The target was the mRNA interferase RelE/StbE from Pseudomonadota.

Target sequence: MAWRIEIGEKAKKDLAALDKTVAKRITAFLRERVAQLDDPRSIGEALKGSKLGAFWRYRVGDYRIVASIEDGALRILVVRIGNRREVYRKWSDDN

Starting nanobody, numbered sequentially: QVQLVESGGGLVQPGGSLRLSCAASGSTDNIAVMGWYRQAPGEQRESVASMHIYFRIKYADSVKGRFTISRDNAKNTVALQMNSLKPEDTAVYYCHAAEVTLDIAINYWGQGTQVTVSS

All structures and outcomes here were predicted rather than measured, and real binding may differ.

## Mutant 1

In p.Arg56Ser + p.Leu102Thr + p.Asp103Glu + p.Ile104Glu, the nanobody's CDR2 lost Arg56, which paired with target Glu6 and Glu70 but lay near target Arg75. In CDR3, Leu102 had rested on target residues 80–82, Asp103 had paired with target Arg57 and Arg64, and Ile104 had touched target Lys48. The mutant ranked level with the starting design, which remained the running best. Ser56 hydrogen-bonded to Glu70 and Glu103 kept the Arg57 salt bridge, so the lost ion pairs may have been dispensable.

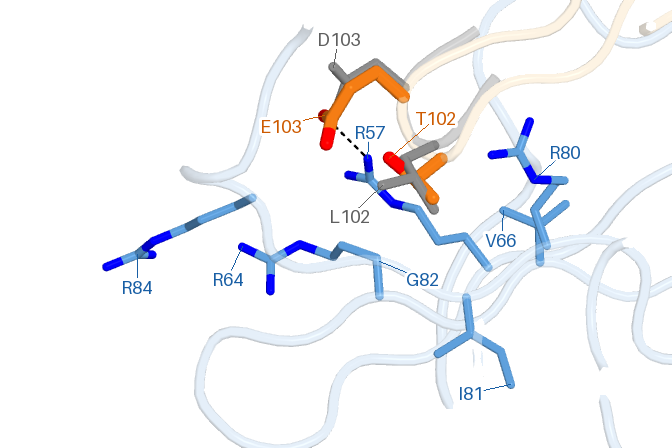
p.Leu102Thr + p.Asp103Glu near target Arg57, Arg64 and Ile81, with old side chains gray, new ones orange and target residues blue. In every panel, a dashed line is a polar contact in that particular model; the text goes by what most predictions agree on, which may be fewer bonds.

## Mutant 2

Before p.Asn30Gly + p.Tyr54Ser + p.Arg56Ser + p.Leu102Thr, Asn30 in CDR1 hydrogen-bonded to target Lys10, and Tyr54 lay against target Gly8, Glu9 and Leu77. The ranking held steady. Gly30 lost contact, but the serines bonded to target Arg75 and Glu70, perhaps compensating, and Thr102 stayed on Leu102's patch.

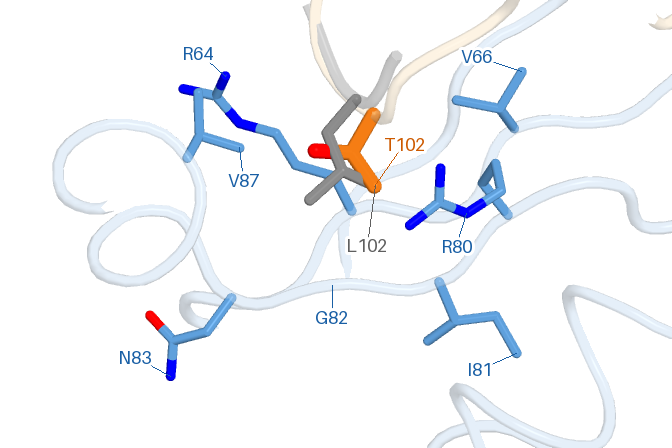
p.Leu102Thr beside target Arg80, Ile81 and Gly82.

## Mutant 3

The set p.Ala32Ser + p.Val33Glu + p.Arg56Gly + p.Leu102Lys replaced two CDR1 residues touching target Phe55, along with Arg56 and Leu102. It ranked far worse, and no reliable complex emerged. Polar groups beside an aromatic ring may have been costly, but no contacts could confirm this.

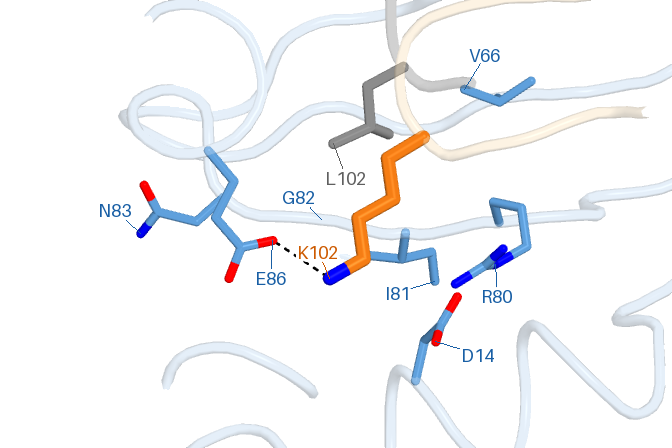
p.Leu102Lys with target Val66, Arg80 and Ile81.

## Mutant 4

With p.Leu102Lys + p.Ile104Tyr, only the CDR3 residues against target residues 80–82 and Lys48 changed. This was expected to hurt. Tyr104 still met Lys48, while Lys102 shifted toward target Asn83 and Arg84 and lost leucine's backbone hydrogen bond to target Arg57. A positive charge probably suited this arginine-rich surface poorly.

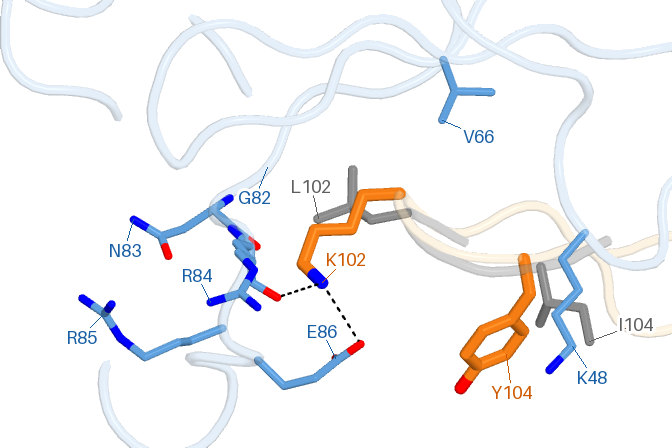
p.Leu102Lys + p.Ile104Tyr near target Lys48, Asn83 and Arg84.

## Mutant 5

Next came p.Tyr54Ser + p.Val100Pro + p.Ile104Glu. Tyr54 had bonded to the backbone of target Glu9 and Lys10, Val100 had touched target Phe55 and Val66, and Ile104 had met target Lys48. The mutant ranked better and became the running best. Pro100 sat against Phe55 and target Val79, Glu104 stayed by Lys48, Ser54 made little contact, and the nanobody's His52 gained a hydrogen bond to target Ser68. Proline may have stiffened CDR3, since the other two substitutions had appeared in neutral mutants, but it was not tested alone.

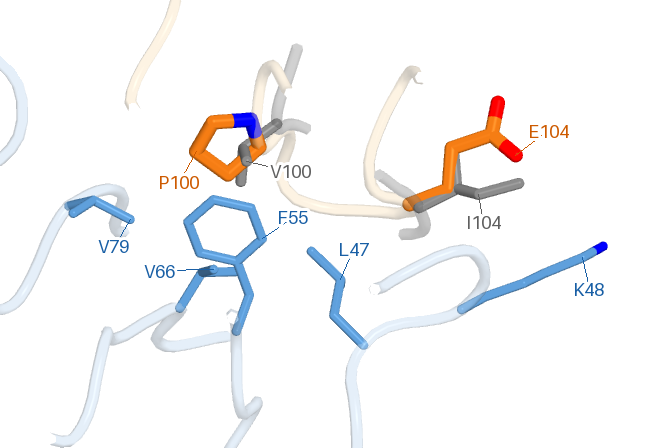
p.Val100Pro + p.Ile104Glu with target Lys48, Phe55 and Val79.

## Mutant 6

The combination p.Asn30Asp + p.Pro100Val + p.Glu104Gly altered the residues touching target Lys10, Phe55 and Lys48, respectively. It ranked worse. Asp30 formed a salt bridge with Lys10 and Val100 still reached Phe55, but Gly104 only grazed Lys48. Losing proline while adding glycine plausibly loosened CDR3.

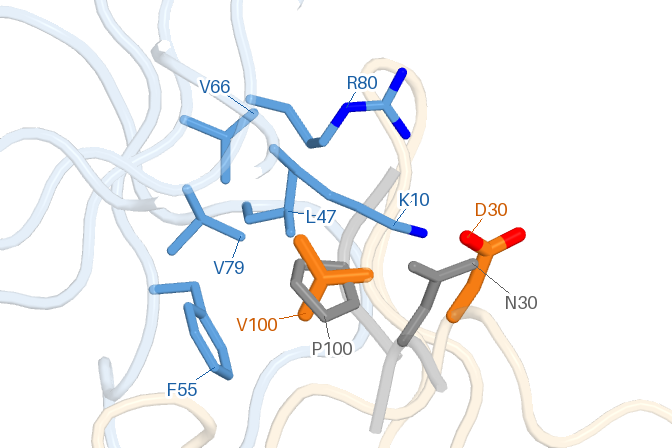
p.Pro100Val + p.Asn30Asp with target Lys10, Phe55 and Val66.

## Mutant 7

For p.Val33Leu + p.Arg56Thr + p.Leu102Ile + p.Asp103Glu, the outgoing residues respectively touched target Phe55, paired with target Glu70, lay on target residues 80–82 and paired with target Arg64. The changes were expected to help, and all entered the running best. Thr56 hydrogen-bonded to Glu70, and the nanobody's Ser54 reached target Arg75. Ile102 kept the backbone bond to target Arg57, Glu103 touched target Val87, and Leu33 made little contact. Small hydroxyl side chains may have suited the adjacent opposite charges of Glu70 and Arg75.

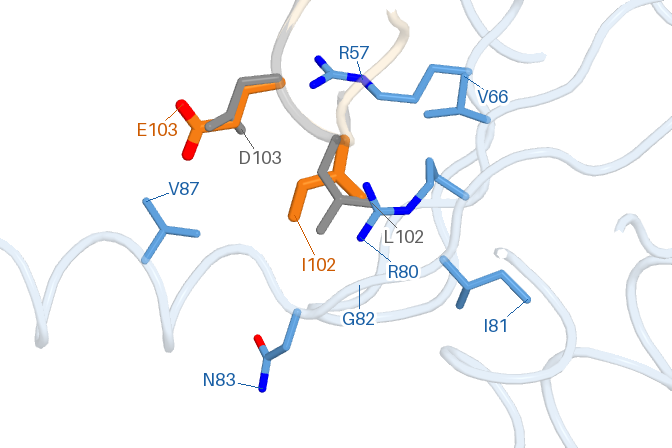
p.Leu102Ile + p.Asp103Glu near target Arg57, Ile81 and Val87.

## Mutant 8

Both substitutions in p.His52Phe + p.Phe55Gly lay in CDR2, where His52 bonded to target Ser68 and the nanobody's own Phe55 had no lasting contact. The pair ranked better and was carried forward as the running best. Phe52 spread over target Ala54, Ser68 and Glu70, and the nanobody's Leu33 settled against target Phe55. Broader packing probably outweighed the lost hydrogen bond, although Gly55, still out of contact, could have helped the loop turn.

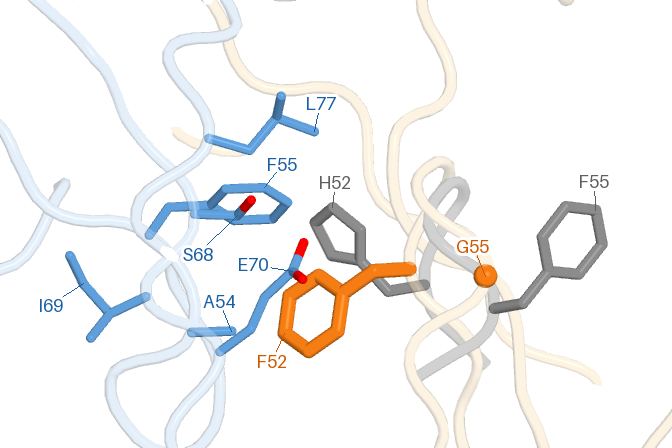
p.His52Phe + p.Phe55Gly near target Ala54, Ser68 and Glu70.

## Mutant 9

In p.Asn30Gly + p.Ile57Thr, Asn30 had bonded to target Lys10, while Ile57 had no persistent partner. The effect was neutral. Thr57 stayed clear of the target, and the nanobody's Asp29 paired with Lys10, apparently standing in for Asn30.

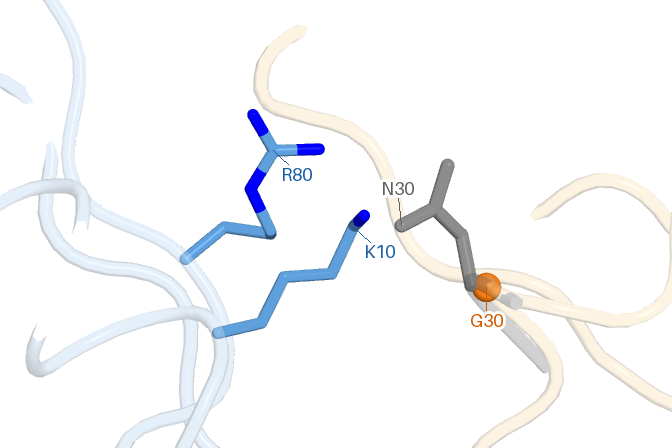
p.Asn30Gly with target Lys10 and Arg80.

## Mutant 10

The substitutions p.Asn30Asp + p.Ala32Leu + p.Glu104Trp replaced residues contacting target Lys10, Phe55 and Lys48, respectively. They were expected neither to help nor to hurt. Asp30 paired with Lys10, Leu32 additionally reached target Val79, and Trp104 lay against Lys48. These gains may have been offset as the nanobody's Leu33 left Phe55 and Ser54 lost its bond to target Arg75.

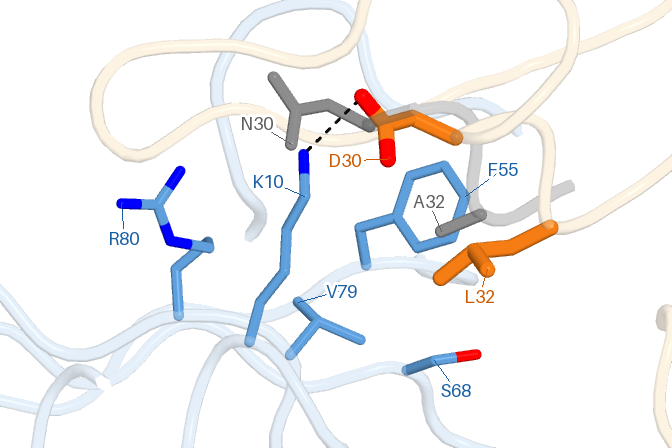
p.Ala32Leu + p.Asn30Asp with target Lys10, Phe55 and Val79.

## Mutant 11

Ahead of p.Ile53Met + p.Ala105Val, Ile53 only brushed target Leu77, while Ala105 touched target Leu47 and Ser50 and shared a backbone hydrogen bond with target Lys48. The ranking was essentially unchanged. Met53 made no lasting contact, and Val105 kept the bond while adding target Gly49 and Phe55. The backbone bond perhaps mattered more than extra packing.

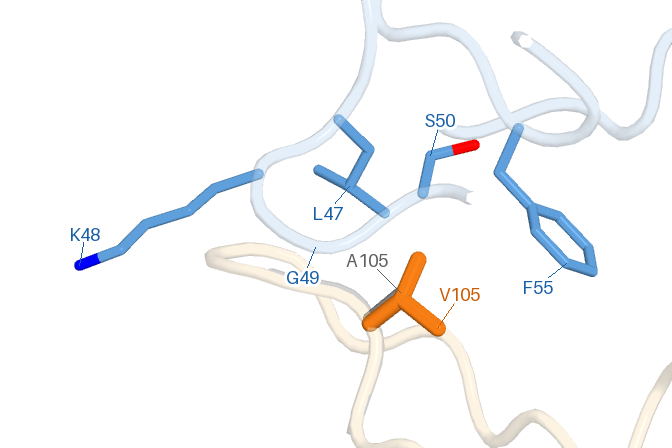
p.Ala105Val beside target Leu47, Lys48 and Phe55.

## Mutant 12

The set p.Phe52His + p.Pro100Val + p.Thr101Val restored two starting residues and replaced Thr101, which skimmed target Leu47 and Val66. Phe52 had covered target Ala54, Ser68 and Glu70, and Pro100 had met target Phe55 and Val79. This mutant ranked much worse. His52 bonded to Ser68 but left Ala54 and Glu70. Both valines kept their predecessors' contacts, yet the nanobody's Ile102 lost its backbone bond to target Arg57, suggesting that CDR3 had shifted.

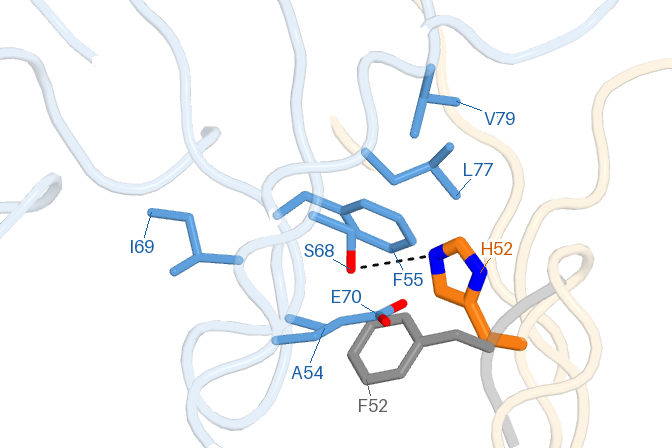
p.Phe52His with target Ala54, Ser68 and Leu77.

## Mutant 13

With p.Ala32Pro + p.Leu33Met + p.Phe52Tyr, both CDR1 contacts to target Phe55 changed, as did the ring over target Ala54. The combination was expected to hurt badly. Pro32 still touched Phe55, but Met33 moved to Ala54, which Tyr52 vacated. The nanobody's Ile102 also left target Arg80 and Ile81, so the disturbance seemed to spread across the interface.

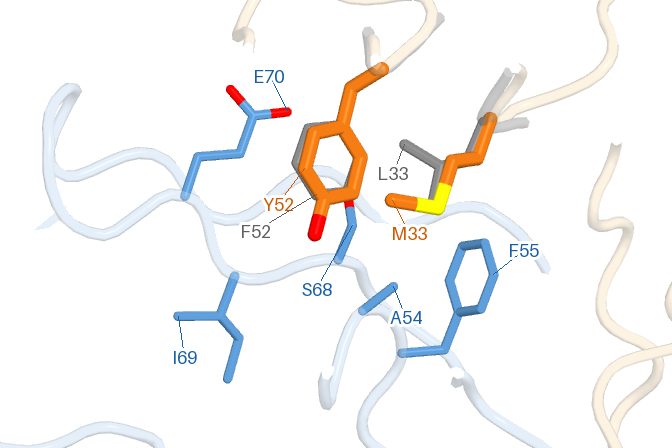
p.Phe52Tyr + p.Leu33Met near target Ala54, Phe55 and Ser68.

## Mutant 14

In p.Phe52Tyr + p.Thr56Arg, Phe52 had covered the patch around target Ser68, and Thr56 had hydrogen-bonded to target Glu70 and Arg75. The pair ranked below the running best. Tyr52 only skimmed its patch, perhaps for lack of room for the hydroxyl. Arg56 lost both bonds and brought a likely repulsive charge near Arg75.

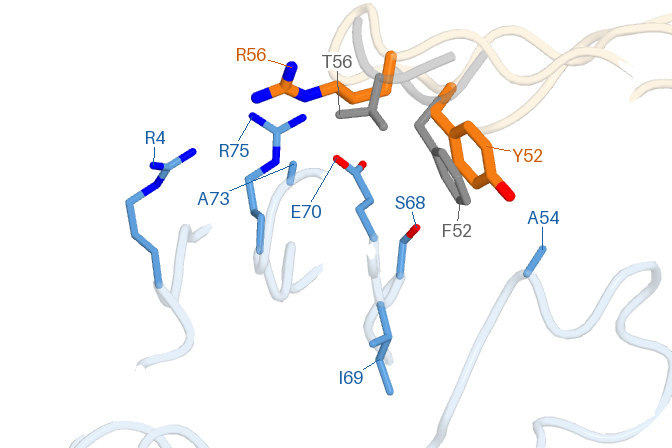
p.Thr56Arg + p.Phe52Tyr with target Ser68, Glu70 and Arg75.

## Mutant 15

The combination p.Phe52Tyr + p.Ile102Gln + p.Ala105Tyr + p.Asn107His changed Phe52 and three CDR3 residues. Ile102 had lain on target Arg64 and residues 80–82, Ala105 had bonded to target Lys48, and Asn107 to the backbone of target Gly49. It ranked far worse, with no dependable binding geometry. Crowding by Tyr105 was one possible cause among several.

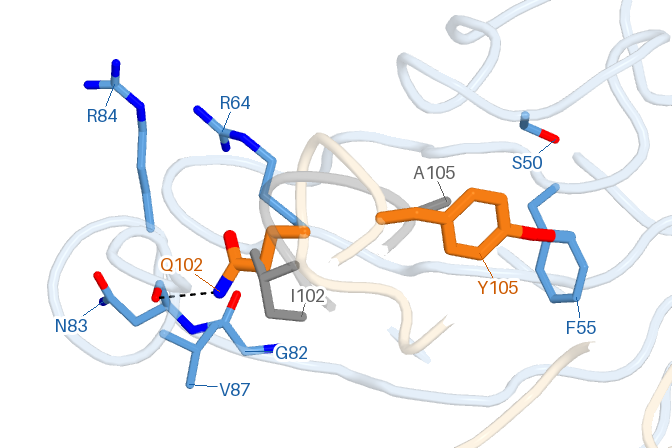
p.Ile102Gln + p.Ala105Tyr with target Ser50, Phe55 and Gly82.

## Mutant 16

Before p.Lys58Asp + p.Glu103Asp, Lys58 had no regular target contact, and Glu103 formed a salt bridge with target Arg57. The two designs ranked alike. Asp58 grazed target Gly72 and Asp103 paired with target Arg64, suggesting that either acid could find an arginine.

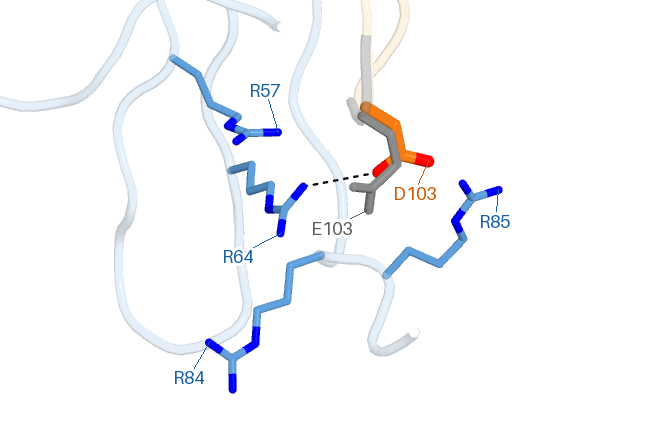
p.Glu103Asp near target Arg57 and Arg64.

## Mutant 17

The substitutions p.Phe52Ile + p.Thr56Lys + p.Ala105Val replaced the ring by target Ser68, the hydroxyl bonded to target Glu70 and Arg75, and the alanine by target Leu47. They were expected to hurt. Ile52 made only glancing contact, and Lys56 touched Glu70 without either bond. Val105 behaved as in the neutral mutant 11, making CDR2 the likelier cause.

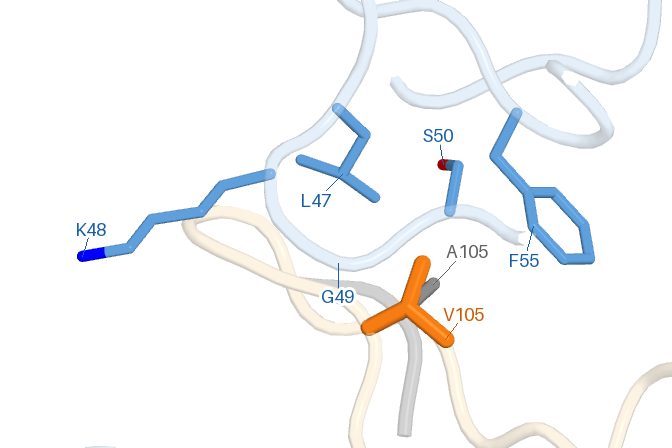
p.Ala105Val with target Leu47, Gly49 and Phe55.

## Mutant 18

In p.Ser54Glu + p.Pro100Phe, Ser54 had bonded to target Glu70 and Arg75, and Pro100 had rested against target Phe55 and Val79. The mutant ranked much worse. Glu54 bonded to the backbone of target Glu9 instead, possibly repelled by Glu70. Phe100 reached more target residues, but its bulk may have displaced the nanobody's Ala32 and Ala98, which both left Phe55.

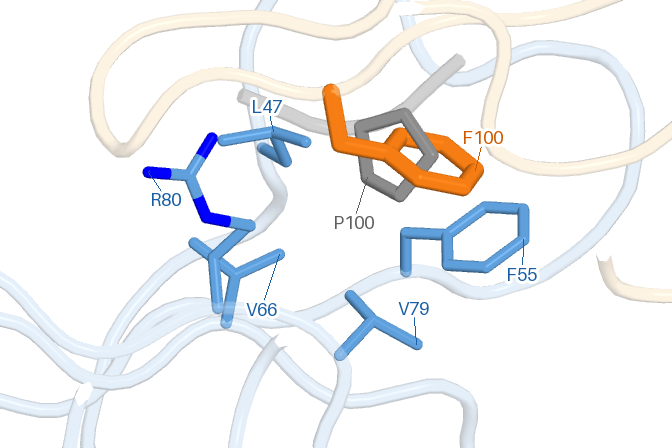
p.Pro100Phe with target Leu47, Phe55 and Val79.

## Overall best design

Mutant 8, which included the substitutions of mutants 5 and 7, was the overall best. It ranked far better than the start, with a confidently predicted interface.

Final sequence: QVQLVESGGGLVQPGGSLRLSCAASGSTDNIALMGWYRQAPGEQRESVASMFISGTIKYADSVKGRFTISRDNAKNTVALQMNSLKPEDTAVYYCHAAEPTIEEAINYWGQGTQVTVSS

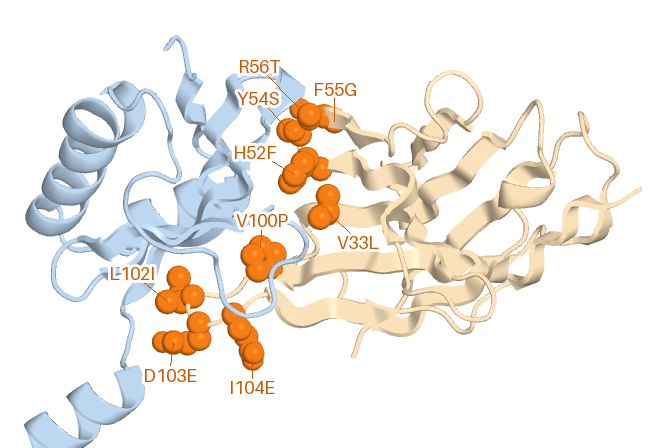
The final complex, with the target pale blue, the nanobody pale orange and side chains differing from the start as orange spheres.

## What the predictions favored

Substitutions always came in groups, so these preferences were inferred. Around target Phe55, the predictions favored nonpolar nanobody side chains: Ala32, Leu33, Ala98 and Pro100. In CDR2, they favored Phe52 over target Ala54, Ser68 and Glu70, with small hydroxyl-bearing residues at 54 and 56 bonding to target Glu70 and Arg75. CDR3 did best with Ile102 on target residues 80–82, an acid at 103 for target Arg57 or Arg64, and a small residue at 105, while 102, 105 and 107 hydrogen-bonded to target Arg57, Lys48 and Gly49. Nanobody positions 30, 53, 57 and 58 tolerated the changes tried in neutral mutants.

The choices to avoid were those recurring in poorer mutants: replacing Phe52, even with tyrosine, replacing Pro100, exchanging Thr56 for a positive residue, and putting lysine at 102. Glu33, Glu54, Gln102 and Tyr105 each appeared once, in a mutant that ranked far worse, and warranted caution.